# Mutating a nanobody against an NRDE family protein

Target, an NRDE family protein from Pseudomonadota: MCIAAIAWQLFADKPLVLLSNRDELFARPTAALQHWRSGTVAGQDLRSGGTWLGVRQVTQSSGQTDTRWAIVLNFRDAAQTTPPNPTSRGQLVTEFLHSTLSPLAFARGLALADYDGFNLVLGTRKQAVMLNNRGYGIEVLPAGLYVLSNGQPNAPWFKCERLRGRVRQEVLPLIAEQQNWQDAAWAVLHDDVCAPCDDLPKTGVKPVIEAALSSIFIPKARATAVLGDAYGTRVSNILTLSSMGFEFAERHTTEGSIRRITG

Starting nanobody binder, numbered sequentially: EVQLVESGGGLVQPGGSLRLSCAASGFTLGAYAMSWVRQAPGKGLEWIGRIRYNGNTNYNPSLKSLVTISRDNSKNTLYLQMNSLRAEDTATYYCATEAELLSDSDDYDYWGQGTTVTVSS

The two are predicted to dock like this:
Amino acid sequence: MCIAAIAWQLFADKPLVLLSNRDELFARPTAALQHWRSGTVAGQDLRSGGTWLGVRQVTQSSGQTDTRWAIVLNFRDAAQTTPPNPTSRGQLVTEFLHSTLSPLAFARGLALADYDGFNLVLGTRKQAVMLNNRGYGIEVLPAGLYVLSNGQPNAPWFKCERLRGRVRQEVLPLIAEQQNWQDAAWAVLHDDVCAPCDDLPKTGVKPVIEAALSSIFIPKARATAVLGDAYGTRVSNILTLSSMGFEFAERHTTEGSIRRITG
Amino acid sequence: EVQLVESGGGLVQPGGSLRLSCAASGFTLGAYAMSWVRQAPGKGLEWIGRIRYNGNTNYNPSLKSLVTISRDNSKNTLYLQMNSLRAEDTATYYCATEAELLSDSDDYDYWGQGTTVTVSS
Repeated sequence: MCIAAIAWQLFADKPLVLLSNRDELFARPTAALQHWRSGTVAGQDLRSGGTWLGVRQVTQSSGQTDTRWAIVLNFRDAAQTTPPNPTSRGQLVTEFLHSTLSPLAFARGLALADYDGFNLVLGTRKQAVMLNNRGYGIEVLPAGLYVLSNGQPNAPWFKCERLRGRVRQEVLPLIAEQQNWQDAAWAVLHDDVCAPCDDLPKTGVKPVIEAALSSIFIPKARATAVLGDAYGTRVSNILTLSSMGFEFAERHTTEGSIRRITG
Repeated sequence: EVQLVESGGGLVQPGGSLRLSCAASGFTLGAYAMSWVRQAPGKGLEWIGRIRYNGNTNYNPSLKSLVTISRDNSKNTLYLQMNSLRAEDTATYYCATEAELLSDSDDYDYWGQGTTVTVSS
């Protein structure tokens, strides 16, 4: 499970502001945000060897910096079929980060039928593309605020509407006023308000499970109570691009510590 | 503590049918992708099929007409129905689950101990 808010080209000095939560079993092995030998900057899913959110910055021979970013979210839906041996979605991010193709050209070249359901956003400083393999198609993003989770990118899930509203009201004005906005962003990513019972998505699990997963932040104790294994929001991320580089911050739920990498 | 316990194996005559059960404890089975896998004597593992959190199923194409995977979420139990059994279906049958909730099926973290099916006259 994941949720993300993407402020794309809303600020001249910050072409990207991305806020996200990654929900996962606490037993699933994960490496913290780091520099990979390949040049990727990301946390790592040690089972797939890939990642859910990453950035890569390469200085060209001209001296100009090429910065690429991508986020992948699992797609959740009651009626979806999947190939017997799907290709790992965790490699989508790393493959794009190491590609030389534009976001649009890369998206058009994907063998979508080989994967389980996903939502994917691919970007540079100049172009961002949003797509899925479950009927949304491919969209080159105009400047705007985009919020998506594990349904269709335009699905009005409670947590998506709440995240959109809180980011617009509590975070974006602080960025525009050049004030300290990151504390507000972390607070919004920690919002654990659940959907009303009549506003739950129907993705093929019991309503009690849908309710437990219906918040921006998923507390470990609440999700574990209905799943029986330790689950919840493990990682919150803030990724920004500027004219000069990027800042990638990661907050671990259990430790509360923040790790930062700039480039 | 996560446990998977298979049962319902035994001796069956060719042409017969058998239903295997996999009782899960320590987690909510209906939130995970669950698979059946078998191993014939002296052979490698053969994937039979999968049921996902949403009830969607996938089957090994060579076995699709012979097997049906189902579950009872109220009993936290997975089932494998096998029909028209042949000597080549003699194997140890395992249930398994992915560690990753509601997501990819490319790795199994929890396995049962298996139940043996012998198809012989």

Every structure, gain, loss and tie described here was computed rather than measured.

## A99→L and L102→G

In the binder's CDR3 loop, A99 grazed target L25 and R47, while L102 rested against target M1 and R76. With both mutations included, the binder was predicted to outbind the starting design, and it became the template for further mutation.

The binder shifted, with L99 meeting target L25 and Y231 and the G102 backbone hydrogen-bonding to target N74. Better hydrophobic packing, a more flexible loop or both may have helped.

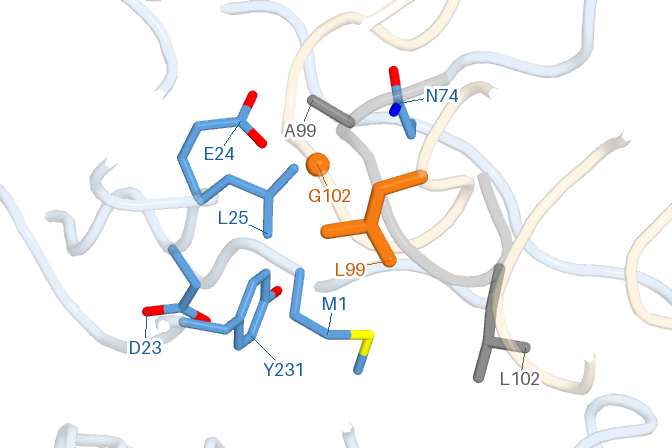
A99→L and L102→G near target L25, N74 and Y231, with old side chains gray, new ones orange and target residues blue. The close-ups each come from a single predicted structure, whose polar contacts are dashed; some don't hold up in repeat predictions, and the text doesn't count them.

## Y53→F

Y53, in CDR2, lay against target T203, G204 and V205 and hydrogen-bonded to the T203 backbone. Predicted engagement of the target persisted essentially unchanged, and the template was kept.

F53 touched the same residues without the bond, suggesting that the hydroxyl was dispensable.

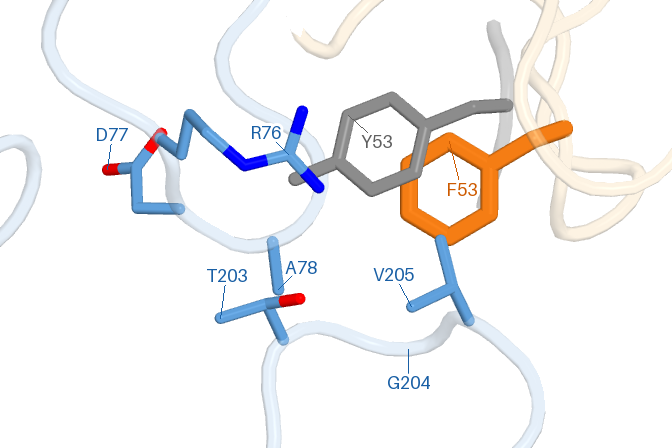
Y53→F beside target T203, G204 and V205.

## Y32→F

Y32, in CDR1, hydrogen-bonded to target D229. The computed effect on binding was unfavorable, so the mutation was dropped.

Phenylalanine cannot make that bond, which may have mattered in this template, but the variant could not be placed reliably enough to tell.

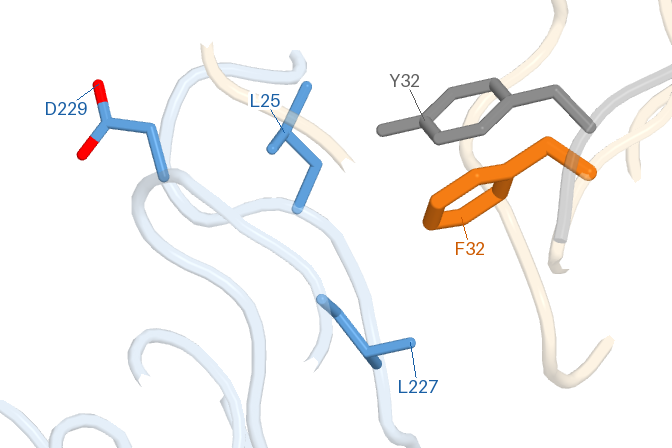
Y32→F near target L25, L227 and D229.

## F27→M, R52→E, D106→M and D109→E

F27 (CDR1) brushed target L227 through D229, and R52 (CDR2) hydrogen-bonded to target Q80 and T82. In CDR3, salt bridges joined D106 to target R89 and D109 to target R28 and R47. Predicted binding strength seemed far lower than for the template, which was retained.

No dependable pose emerged. Rearranging so many charges may have disrupted the polar contacts.

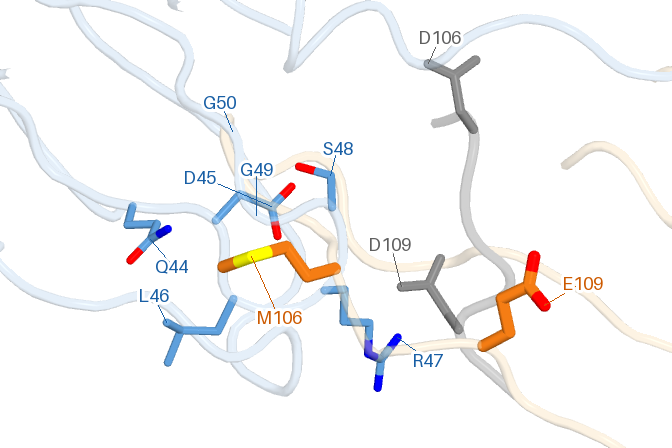
D109→E and D106→M, overlaid on the earlier pose, with target D45, R47 and S48.

## D106→N

D106 touched target S88 and held target R89 through a salt bridge and a hydrogen bond. The mutation was predicted to be an improvement and entered the template.

N106 instead hydrogen-bonded to the backbone of target P84 and leaned on P86, while binder D104 gained a salt bridge to target R28. A neutral amide plausibly suited this proline-rich loop, which offers backbone partners but no charge.

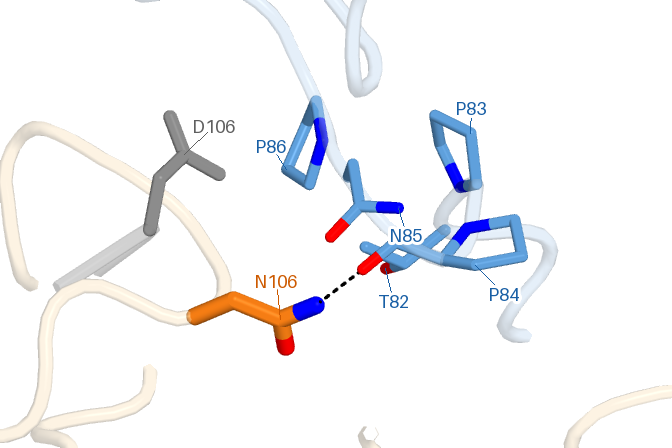
D106→N beside target P84, N85 and P86.

## L101→Y

L101, in CDR3, nestled among target M1, R76, L213, L227 and Y231. With this mutation alone, the binder was expected to underperform the template, so leucine stayed.

Y101 reached target V205 but lost L227 and Y231. In this setting, the larger ring probably fitted leucine's hydrophobic site less well.

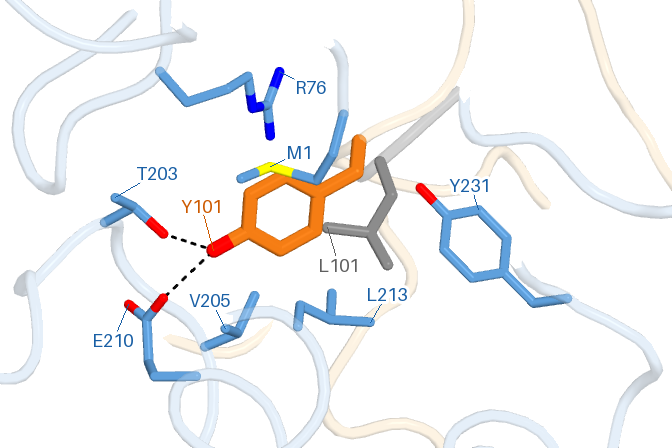
L101→Y among target M1, R76, V205 and L213.

## G30→R, Y53→F, S105→T and Y110→L

G30 (CDR1) skimmed target V205, K206 and I209, and Y53 touched the first two. In CDR3, S105 and Y110 hydrogen-bonded to target D116 and D229, respectively. Modelled engagement waned sharply, and the template stood.

The variant's placement was uncertain. Arginine near target K206 could be repelled, and leucine cannot replace tyrosine's hydrogen bond, but neither mutation was tested alone.

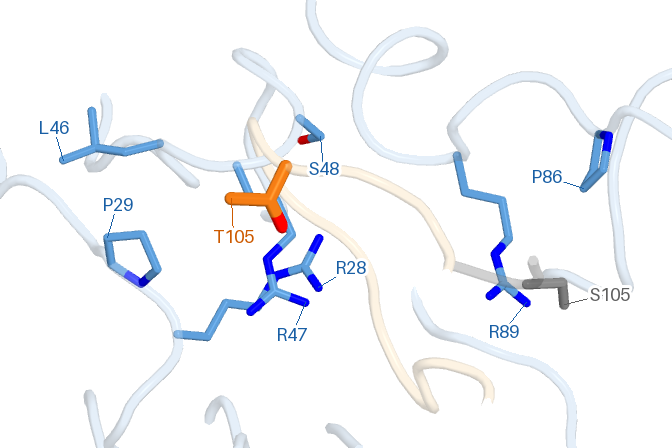
S105→T, overlaid on the earlier pose, with target R28, R47 and R89.

## G30→D, Y53→F, E98→N and L101→Y

G30 and Y53 bordered target V205 and K206, L101 occupied its largely hydrophobic site, and E98 (CDR3) had no lasting contact. The computed effect on binding was favorable, and all four mutations joined the template.

D30 formed a salt bridge with target K206, F53 met target A78, G204 and V205, and N98 remained unengaged. Y101 now hydrogen-bonded to the backbones of target A78 and T203, while binder Y32 lost its bond to target D229. Since Y53→F alone had been neutral and L101→Y unfavorable, the gain may have come from the new charge pair or from tyrosine settling differently in this combination.

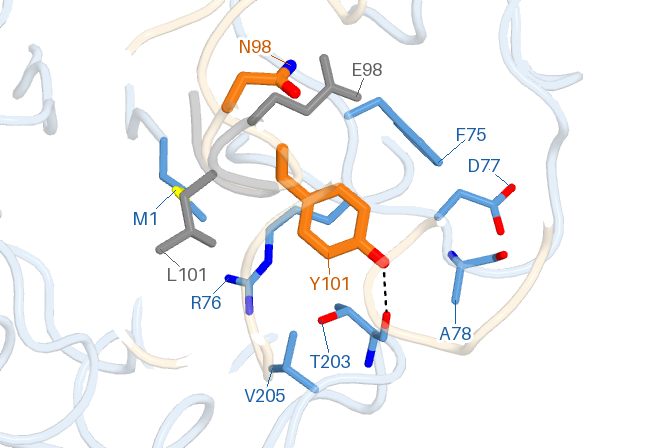
L101→Y and E98→N with target R76, D77, A78 and T203.

## L29→F

L29, in CDR1, made no consistent contact with the target. Predicted binding strength seemed higher than for the template, and the mutation was carried forward.

F29 also stayed off the target, so its own contacts did not explain the gain. Binder T28 gained hydrogen bonds to the backbones of target V226 and L227, suggesting an indirect effect on loop shape.

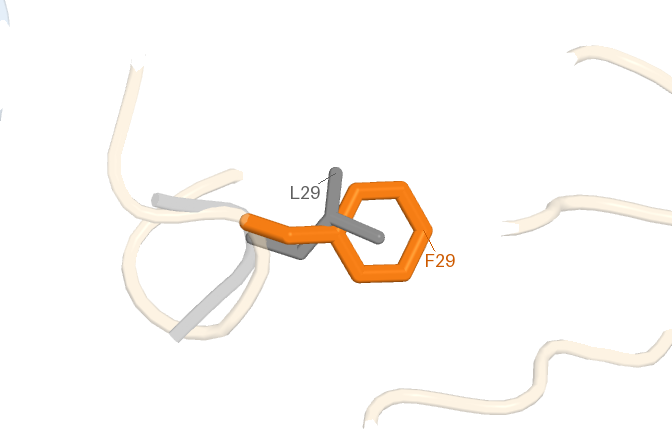
L29→F, with no target residue close enough to draw.

## R52→Y, G102→W, Y108→E and D109→E

R52 hydrogen-bonded to the backbones of target D77, A78 and Q80. The G102 backbone bonded to target N74 and R89, while Y108 and D109, also in CDR3, held target R47. The variant was predicted to be a major setback and was discarded.

It had no trustworthy pose. Tryptophan might have crowded the space around glycine, though any of the mutations could have contributed.

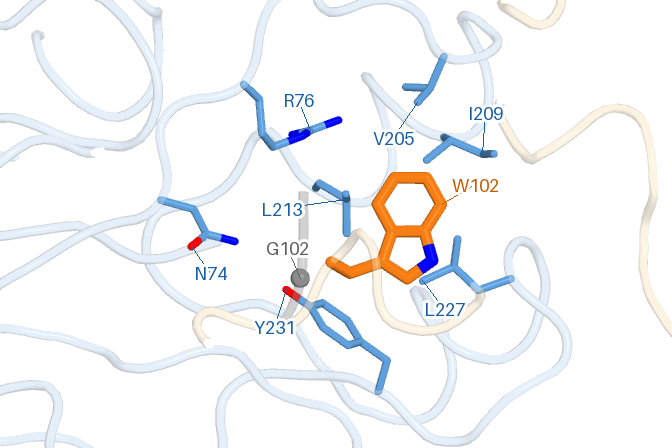
G102→W near target N74, R76 and L227.

## R52→V and D104→Q

R52 gripped the target loop around A78, while D104 hydrogen-bonded to target S88 and formed a salt bridge with R89. With this pair included, the binder was expected to fall far short of the template, which was kept.

The pose moved, leaving V52 scarcely reaching target A78 and G204, and Q104 merely touching target R89. Losing either polar anchor, or both, was the likely cause.

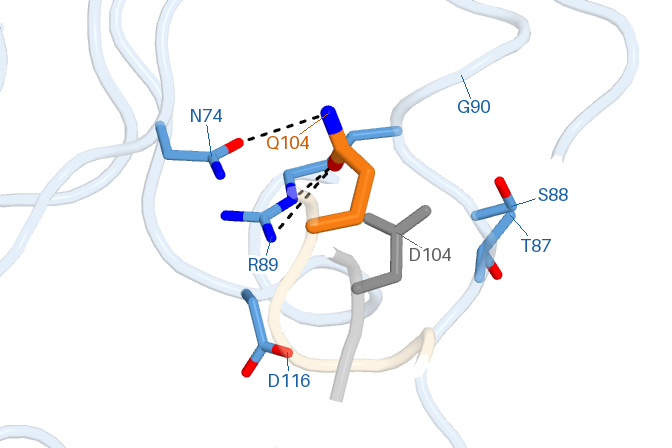
D104→Q near target S88, R89 and D116.

## D30→S, Y32→F, Y101→L and G102→L

D30 paired with target K206, and Y32 grazed target L25, L227 and D229. Y101 hydrogen-bonded to target N74, A78 and T203, and G102 to target N74 and R89. Predicted engagement waned steeply, and none of the mutations was kept.

S30 offered target K206 only a hydrogen bond. F32 and L101 touched target L227, and L102 took over much of tyrosine's site. The added nonpolar contact apparently did not repay the lost polar bonds.

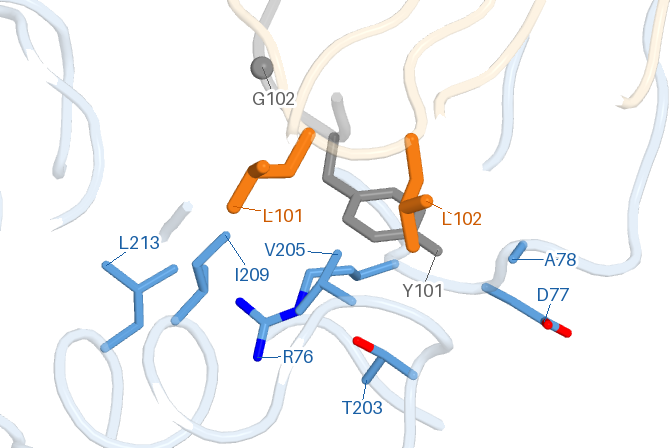
Y101→L and G102→L among target R76, A78, T203 and I209.

## Y101→N

Besides making its hydrogen bonds, Y101 pressed against target R76, D77 and T203. The computed effect on binding was unfavorable, so tyrosine remained.

N101 preserved the bonds to target N74 and T203, but lost the one to A78 and packed only against R76. Asparagine was probably too small to span the site.

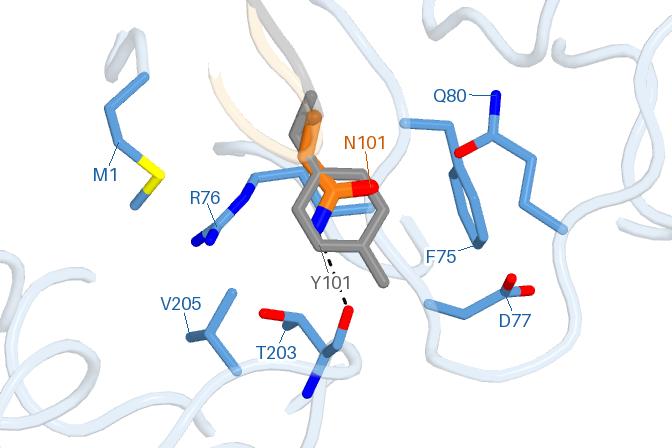
Y101→N beside target R76, D77 and T203.

## Y101→Q and N106→V

Y101 linked target A78 and T203, while N106 hydrogen-bonded to target N85 and P86. The pair was predicted to be a large setback, leaving the template unchanged.

In a shifted pose, Q101 touched target M1 and R76, and V106 touched target P86 and S88. Neither hydrogen-bonded to the target, which may explain the decline.

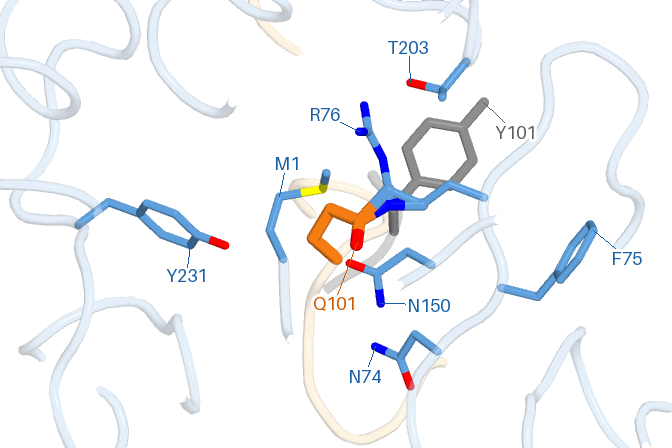
Y101→Q near target M1, R76 and T203.

## The final design and what this target favors

The best design arose with L29→F and also carried G30→D, Y53→F, E98→N, A99→L, L101→Y, L102→G and D106→N. Its predicted binding far surpassed that of the starting nanobody.

Final sequence: EVQLVESGGGLVQPGGSLRLSCAASGFTFDAYAMSWVRQAPGKGLEWIGRIRFNGNTNYNPSLKSLVTISRDNSKNTLYLQMNSLRAEDTATYYCATNLEYGSDSNDYDYWGQGTTVTVSS

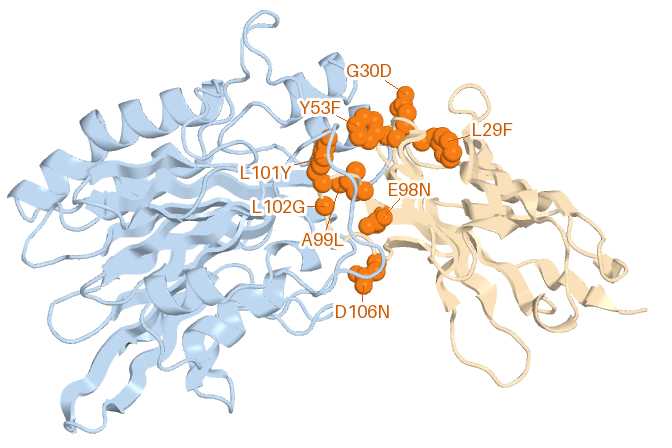
The final complex, with the target pale blue, the binder pale orange and mutated side chains as orange spheres.

The predictions favored a CDR3 combining hydrophobic packing with backbone hydrogen bonds: leucine at 99 against target L227 and Y231, glycine at 102, and a neutral amide at 106. Tyrosine suited position 101, but only alongside other mutations. Acidic residues at binder positions 30, 104, 107 and 109 complemented target K206, R89, R28 and R47. Binder T28 and R52 held the target's backbone, an aromatic ring sufficed at 53, and phenylalanine at 29 seemed to help indirectly.

The predictions disfavored shrinking Y101 to asparagine and, in an early template, removing the Y32 hydroxyl. They also argued against replacing R52, enlarging G102 or neutralizing D30 or D104, although those warnings came only from combined mutations.